A helical minibinder against phosphoribosyl-ATP pyrophosphatase

The target is phosphoribosyl-ATP pyrophosphatase from Rhodobacterales, an enzyme of histidine biosynthesis. The site is a helical surface that runs from a series of acidic side chains, through a patch of isoleucines, to a lysine.

Target sequence: MKIDDLFQVVEDRAKSDPELSWTAQLLSQGSDKCAEKFGEEAIEIIIEAAKKNKAGLIREAADLLYHFVVMLHSNGVKLSDITDELESRKSKSGIEEKKSRIAQ

The binder has 76 residues and meets the site with two helices and their connecting loop.

Starting sequence: SNLTPRQRAARRAIAIFQRLHAHAQRRLDQYEAADRGEEEDPEITNISPEQNQAVRQALRAVLASLRRRIRALARV

Here is the predicted structure of the unmutated complex.
């Protein structure tokens, strides 16, 4: 599964009846609740990383990534908004990295 | 209604961070209980004493960070 597929899965589930879809139910509770769930998964992945448990880390990373996308969707953020920002940083970061090396 | 938009946003963020603090505290309590032999969940108990200590240290750092952020937001 690619990241754009995950955005599409969340978008499709968002259109479902909240009584039939956990994703739709979570979104109906508002963006603050979506952010809270993302924060909970961030705490869980920190636990698995501290354990050095690869299987647990992969499981929690999938949960985190899913809830990250749900939180973004709840705030109207699209994948293209994020990739445009990252692309902008590639150009800017190259210029700033060169400038920083010169100053050292 | 007496709060600015910035203050209202800060209060909403405090509420979220307080709930996350409670979640992290519950998880810390579980690993402390496991360290005392008082926890039964294998996902919590089936780790070395060193791994348990590393989890507790990480959770304490998370709790401290959340507390600092809540205090900063309370001053907005």
């Amino acid at each position: 599964m690619k990241i754009d597929d995950l955005f599409q899965v969340v978008e499709d589930r968002a259109k479902s009846d909240p009584e039939l879809s956990w994703t739709a139910q979570l979104l109906s509770q508002g963006s603050d609740k979506c952010a809270e769930k993302f924060g909970e998964e961030a705490i869980e992945i920190i636990i698995e990383a501290a354990k050095k448990n690869k299987a647990g880390l992969i499981r929690e990373a999938a949960d985190l990534l899913y809830h990250f996308v749900v939180m973004l969707h709840s705030n109207g953020v699209k994948l293209s908004d994020i990739t445009d920002e990252l692309e902008s940083r590639k150009s800017k970061s190259g210029i700033e990295e060169k400038k920083s090396r010169i100053a050292q | 209604s007496n709060l600015t938009p910035r203050q209202r946003a800060a209060r909403r963020a405090i509420a979220i961070f307080q709930r996350l603090h409670a979640h992290a505290q519950r998880r810390l309590d579980q690993y402390e209980a496991a360290d005392r032999g008082e926890e039964e969940d294998p996902e919590i108990t089936n780790i070395s004493p060193e791994q348990n200590q590393a989890v507790r240290q990480a959770l304490r750092a998370v709790l401290a960070s959340l507390r600092r952020r809540i205090r900063a937001l309370a001053r907005v």

All structures, and every gain or loss in binding, are computed predictions untested by experiment. Each design is made from, and compared with, the best so far, called the incumbent. Swaps always refer to binder residues.

1. The first design combines I16L, R27L and L59Y. Binder Ile16 lies against target Asp32 and Glu36, binder Arg27 pairs with target Glu44, and both Arg27 and Leu59 touch target Ile47. The calculation strongly disfavors the design. No reliable binding pose emerges, so contacts cannot explain the result, though losing the salt bridge may contribute.

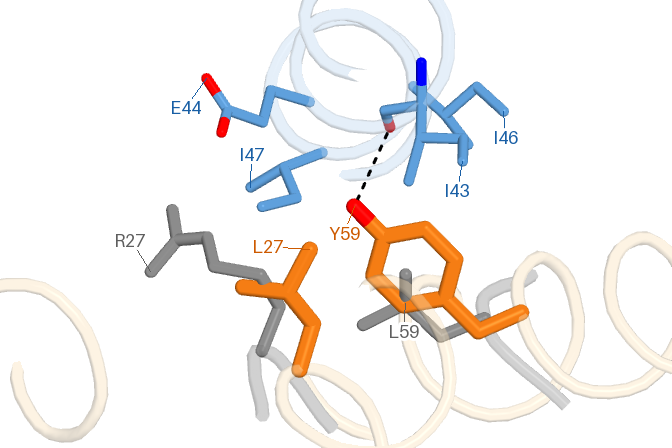
L59Y and R27L beside target Ile43, Glu44, Ile46 and Ile47, with old side chains gray, new ones orange and target residues blue. Only one of the repeated predictions is pictured each time, with dashes for its possible hydrogen bonds; only those that persist from model to model count as bonds in the text.

2. H23F replaces a histidine that touches target Glu40 and Ile43 and hydrogen-bonds to Glu44, while A58V enlarges an alanine that grazes target Ile46 and Ala50. The design roughly matches the incumbent in silico and is not kept. Phe23 trades the hydrogen bond for packing, Val58 makes fuller contact, and binder Ala24 leaves target Ile43. These gains and losses may cancel.

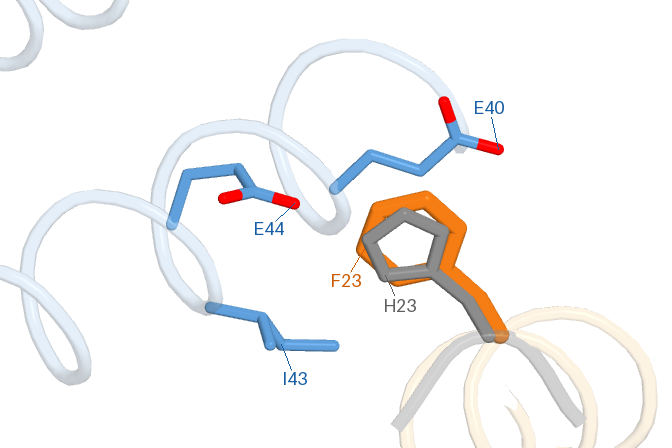
H23F beside target Glu40, Ile43 and Glu44.

3. I16F, L20Y and Y31F alter the first helix. Ile16 meets target Asp32 and Glu36, Leu20 covers target Glu36, Gly39, Glu40 and Ile43, and Tyr31 touches target Ile47 and hydrogen-bonds to Lys51. This design underperforms in silico. Phe16 shifts toward target Ala35, Tyr20 bonds to that residue's backbone but gives up Glu40 and Ile43, and Phe31 loses target Lys51. Any of these changes could be responsible.

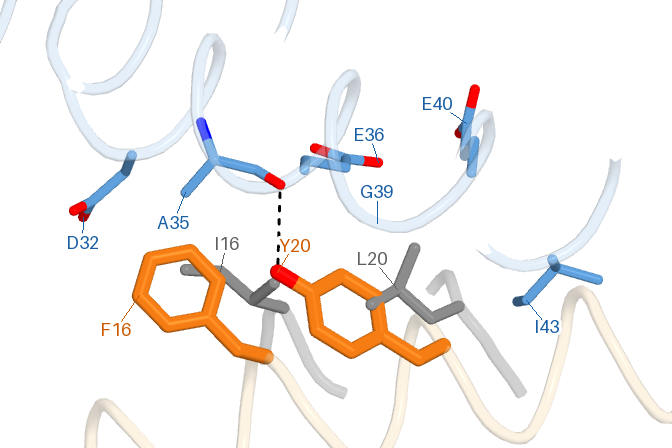
L20Y and I16F with target Asp32, Ala35, Glu36, Gly39, Glu40 and Ile43.

4. L20E changes the leucine over target Gly39, I47A shortens a loop residue resting on target Lys51, and V55L enlarges a valine against target Ile47 and Ala50. The result falls far below the incumbent in silico. The complex cannot be modelled with confidence; plausibly, a carboxylate at binder position 20 is repelled by the target's glutamates.

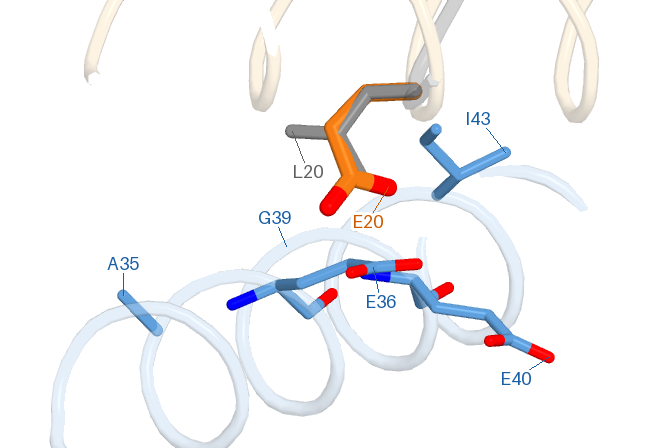
L20E with target Ala35, Glu36, Gly39, Glu40 and Ile43.

5. H23Y replaces the histidine bonded to target Glu44, and E43R reverses the charge of a loop residue with a backbone hydrogen bond to target Lys51. The calculation favors this design, which becomes the incumbent. Tyr23 keeps the histidine's contacts and adds packing against Glu44, while Arg43 retains the backbone bond. Binder Val55 gains target Lys51, although binder Ala24 loses target Ile43. Tyrosine may help by combining a broad ring with a hydrogen-bond donor, but the charge reversal could also suit this acidic site.

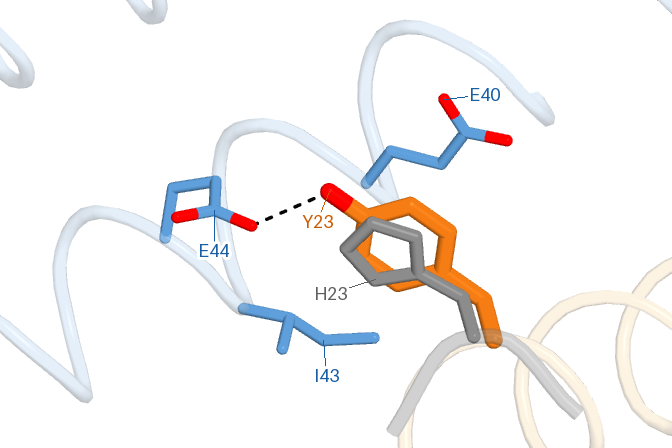
H23Y beside target Glu40, Ile43 and Glu44.

6. I16R alters the isoleucine against target Asp32 and Glu36, and Y23F removes the hydroxyl from the tyrosine bonded to target Glu44. The pair underperforms by a wide computed margin. Arg16 forms a salt bridge with Asp32, but both it and binder Leu20 lose Glu36, and Phe23 packs without a hydrogen bond. The new charge pair apparently cannot offset those losses.

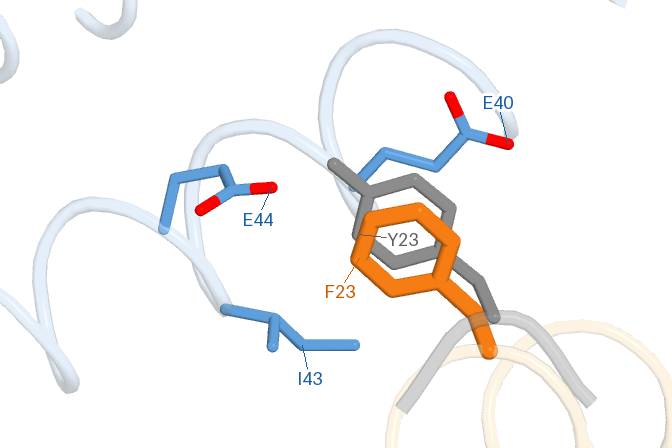
Y23F beside target Glu40, Ile43 and Glu44.

7. R19E and R27I replace the arginines paired with target Glu36 and Glu44, respectively, and A58K lengthens the alanine near target Ile46 and Ala50. The design is heavily disfavored by the calculation. Glu19 now faces a like charge, Ile27 keeps only target Ile47, and Lys58 rests on Ala50; binder Tyr31 also slips off target Ile47. Lost charge complementarity is the likely cost.

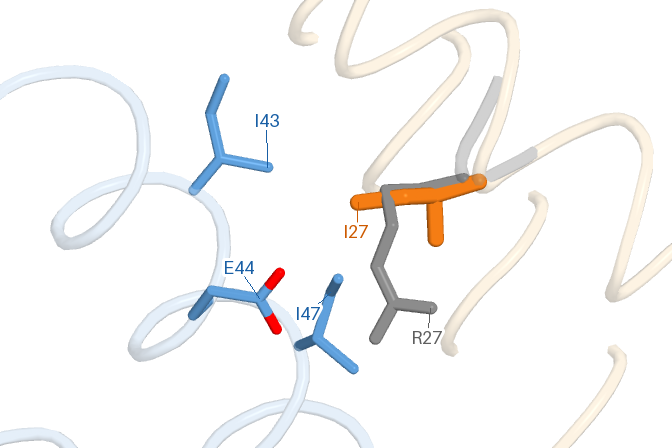
R27I with target Ile43, Glu44 and Ile47.

8. R27K, Q51S and V62A change the partners of target Glu44 and Ile47, the Lys51 backbone, and Ile46, respectively. In silico, the incumbent outperforms this design. Lys27 and Ser51 preserve their predecessors' interactions, but Ala62 has no stable contact. Binder Val55 loses target Lys51 as binder Ala24 regains target Ile43. With the polar links intact, reduced packing is a reasonable explanation.

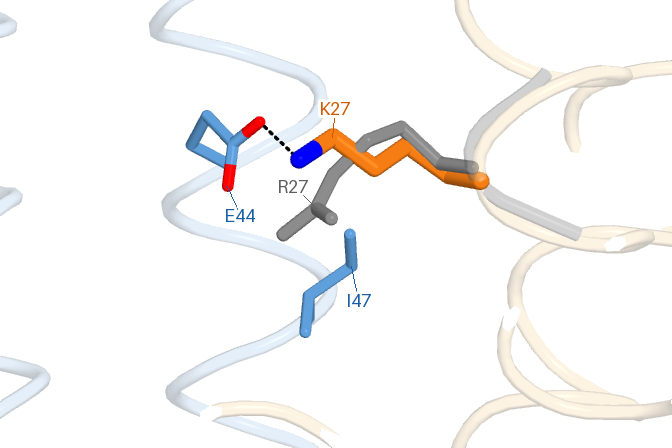
R27K with target Glu44 and Ile47.

9. V55F and L59I reshape the second helix where both residues meet target Ile47 and Val55 also reaches target Lys51. The calculation sharply disfavors the pair and yields no dependable pose. The larger ring or the altered branching may fit poorly, but there are no contacts to check this against.

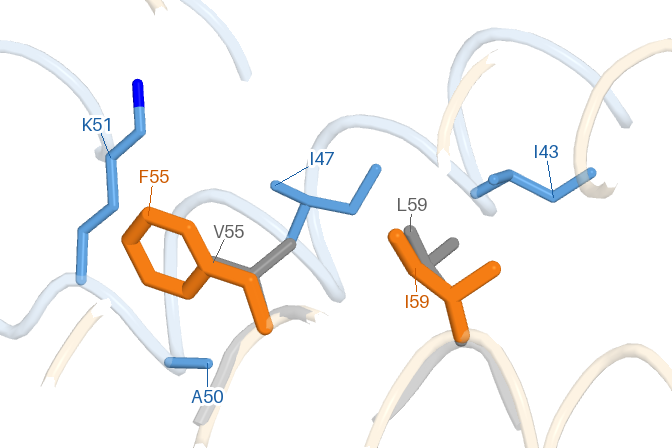
V55F and L59I with target Ile43, Ile47, Ala50 and Lys51.

10. D29N and D35E in the first helix join R69L in the second; none of the original residues touches the target consistently. The design outperforms the incumbent in silico, and all three swaps are carried forward. The new residues also lack stable target contacts, which leaves the gain unexplained. An effect on the binder's own fold is possible.

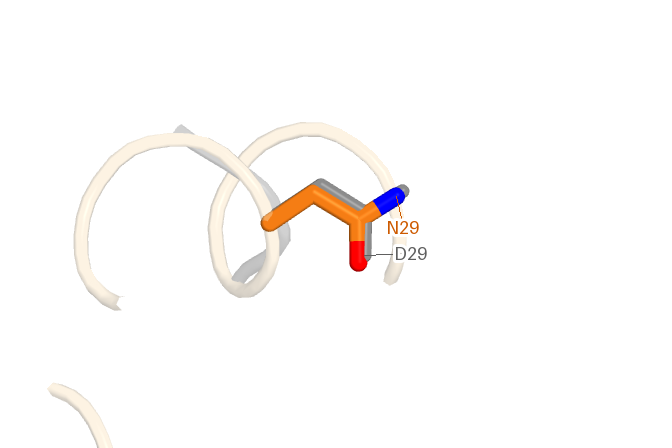
D29N, with no target residue near enough to be drawn.

11. R27A truncates the arginine spanning target Glu44 and Ile47, and V62E puts a charge in place of the valine on target Ile46. The design is disfavored by the calculation. Ala27 only brushes target Ile47, Glu62 still touches Ile46, and binder Ala24 regains target Ile43. The missing salt bridge and a carboxylate against a nonpolar surface may both be costly.

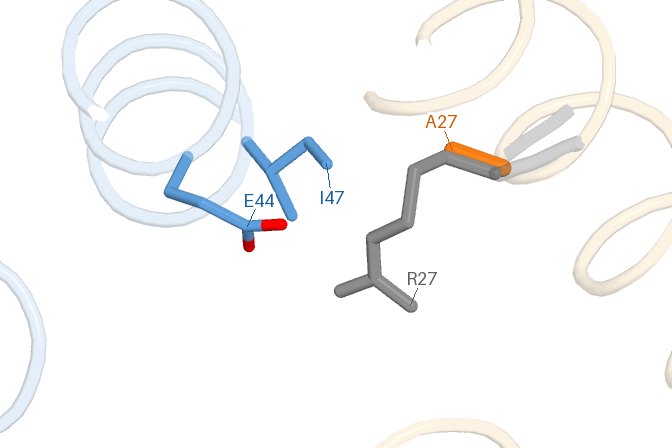
R27A with target Glu44 and Ile47.

12. L20V and Y23P replace neighbors that together cover target Glu36, Gly39, Glu40, Ile43 and Glu44. This combination underperforms severely in silico. Its placement on the target is uncertain, but proline, which lacks a backbone amide hydrogen, probably disrupts the first helix.

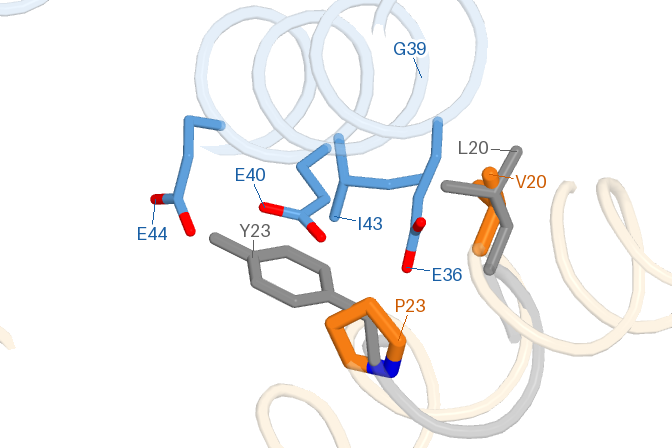
L20V and Y23P with target Glu36, Gly39, Glu40, Ile43 and Glu44.

13. R12Y replaces the arginine paired with target Asp32, and Y31Q the tyrosine against target Ile47 and Lys51. The calculation greatly prefers the incumbent. Tyr12 touches Asp32 and bonds to its backbone but offers no charge. Gln31 makes no lasting contact, and binder Arg43 loses its bond to Lys51, suggesting that both ends of the modelled interface loosen.

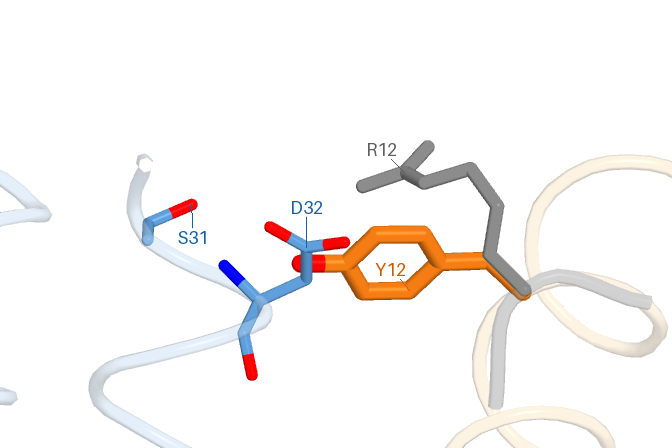
R12Y beside target Ser31 and Asp32.

14. L20Y enlarges the leucine over target Gly39, while L59A trims the one against target Ile47. The computed outcome is strongly unfavorable. Tyr20 again reaches the backbone of target Ala35 at the expense of Glu40 and Ile43, and Ala59 loses contact. Binder Ile16 leaves target Glu36, though binder Ala24 regains target Ile43. Both leucines probably fit better than their replacements.

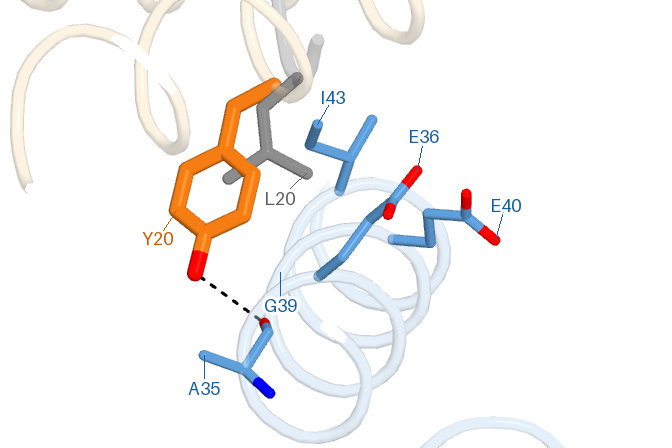
L20Y with target Ala35, Glu36, Gly39, Glu40 and Ile43.

15. E32L and L73N change one residue in each helix, neither in sustained contact with the target. The design is favored by the calculation and replaces the incumbent. Neither new side chain engages the target, but binder Val62 now also reaches target Ile43. A small adjustment of the helices could account for this.

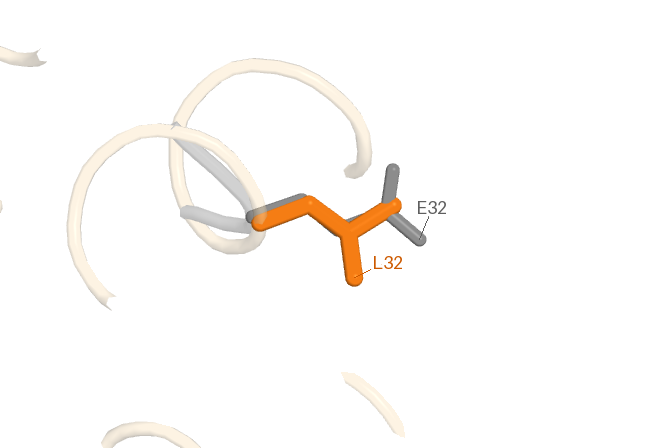
E32L, with no target residue close enough to appear.

16. I16E replaces the isoleucine against target Asp32 and Glu36, and R19V the arginine paired with Glu36. The design greatly underperforms in silico. Glu16 sits close to both target carboxylates, and Val19 touches Glu36 without balancing its charge. Binder Leu20 and Val62 lose target Glu36 and Ile43, respectively. Repulsion probably compounds the loss of the salt bridge.

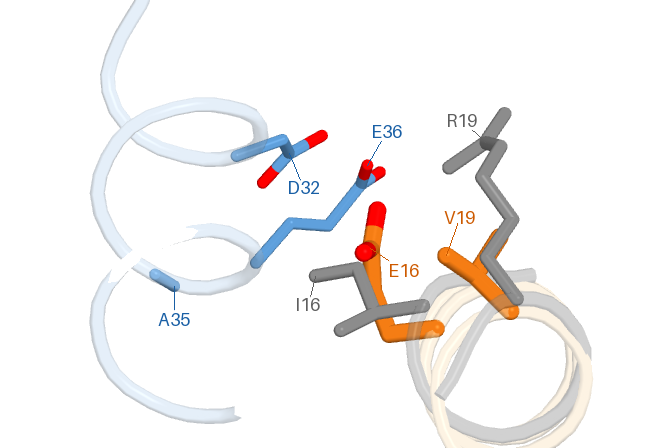
I16E and R19V with target Asp32, Ala35 and Glu36.

17. L20Y, Y31W and A54Y enlarge the residues over target Gly39, Ile47 and Lys51, and Ala50, respectively. The calculation disfavors them by a large margin. Tyr20 once more shifts toward target Ala35, Trp31 keeps its packing but not the hydrogen bond, and Tyr54 only skims Ala50. Target Glu36 loses its contact with binder Ile16 and its salt bridge to Arg19, and target Ile43 loses binder Val62. The added bulk seems to unseat neighboring contacts.

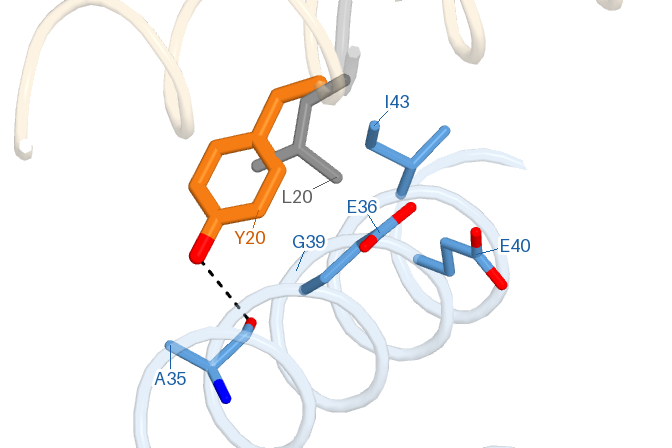
L20Y beside target Ala35, Glu36, Gly39, Glu40 and Ile43.

The best overall is design 15, which carries H23Y, D29N, E32L, D35E, E43R, R69L and L73N. It far outperforms the starting design in silico, and its interface is predicted with confidence.

Final sequence: SNLTPRQRAARRAIAIFQRLHAYAQRRLNQYLAAERGEEEDPRITNISPEQNQAVRQALRAVLASLRRLIRANARV

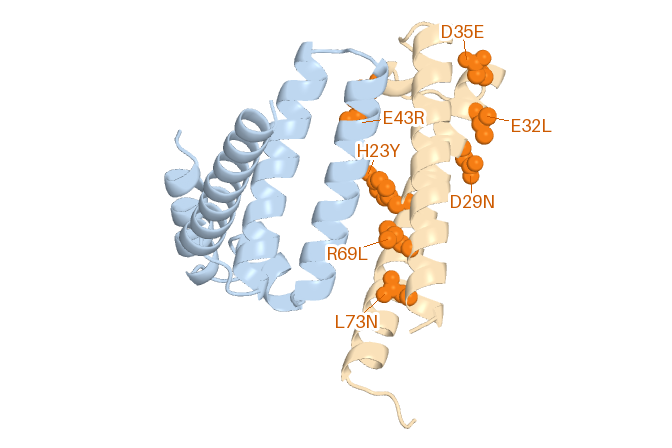
The final complex, with the target pale blue, the binder pale orange and side chains that differ from the start as orange spheres.

The predictions favor a binder that answers target Asp32, Glu36 and Glu44 with positive side chains, here Arg12, Arg19 and Arg27. Between these, they favor aliphatic residues at binder positions 16 and 20, and a tyrosine at 23 that both packs and donates a hydrogen bond. Binder Ala54, Val55, Leu59 and Val62 supply modestly sized nonpolar groups for the target's isoleucine patch and Ala50. Target Lys51 is held by hydrogen bonds with binder Tyr31, Gln51 and the loop backbone, and by packing from binder Ile47.

The calculation disfavors designs that place acids at binder positions 16, 19 or 20, add bulky rings at 20, 54 or 55, put proline in the first helix, or trim away salt bridges and nonpolar contacts. Swaps outside the interface can also improve predicted binding. Because every design combines swaps, these preferences for individual positions remain inferences.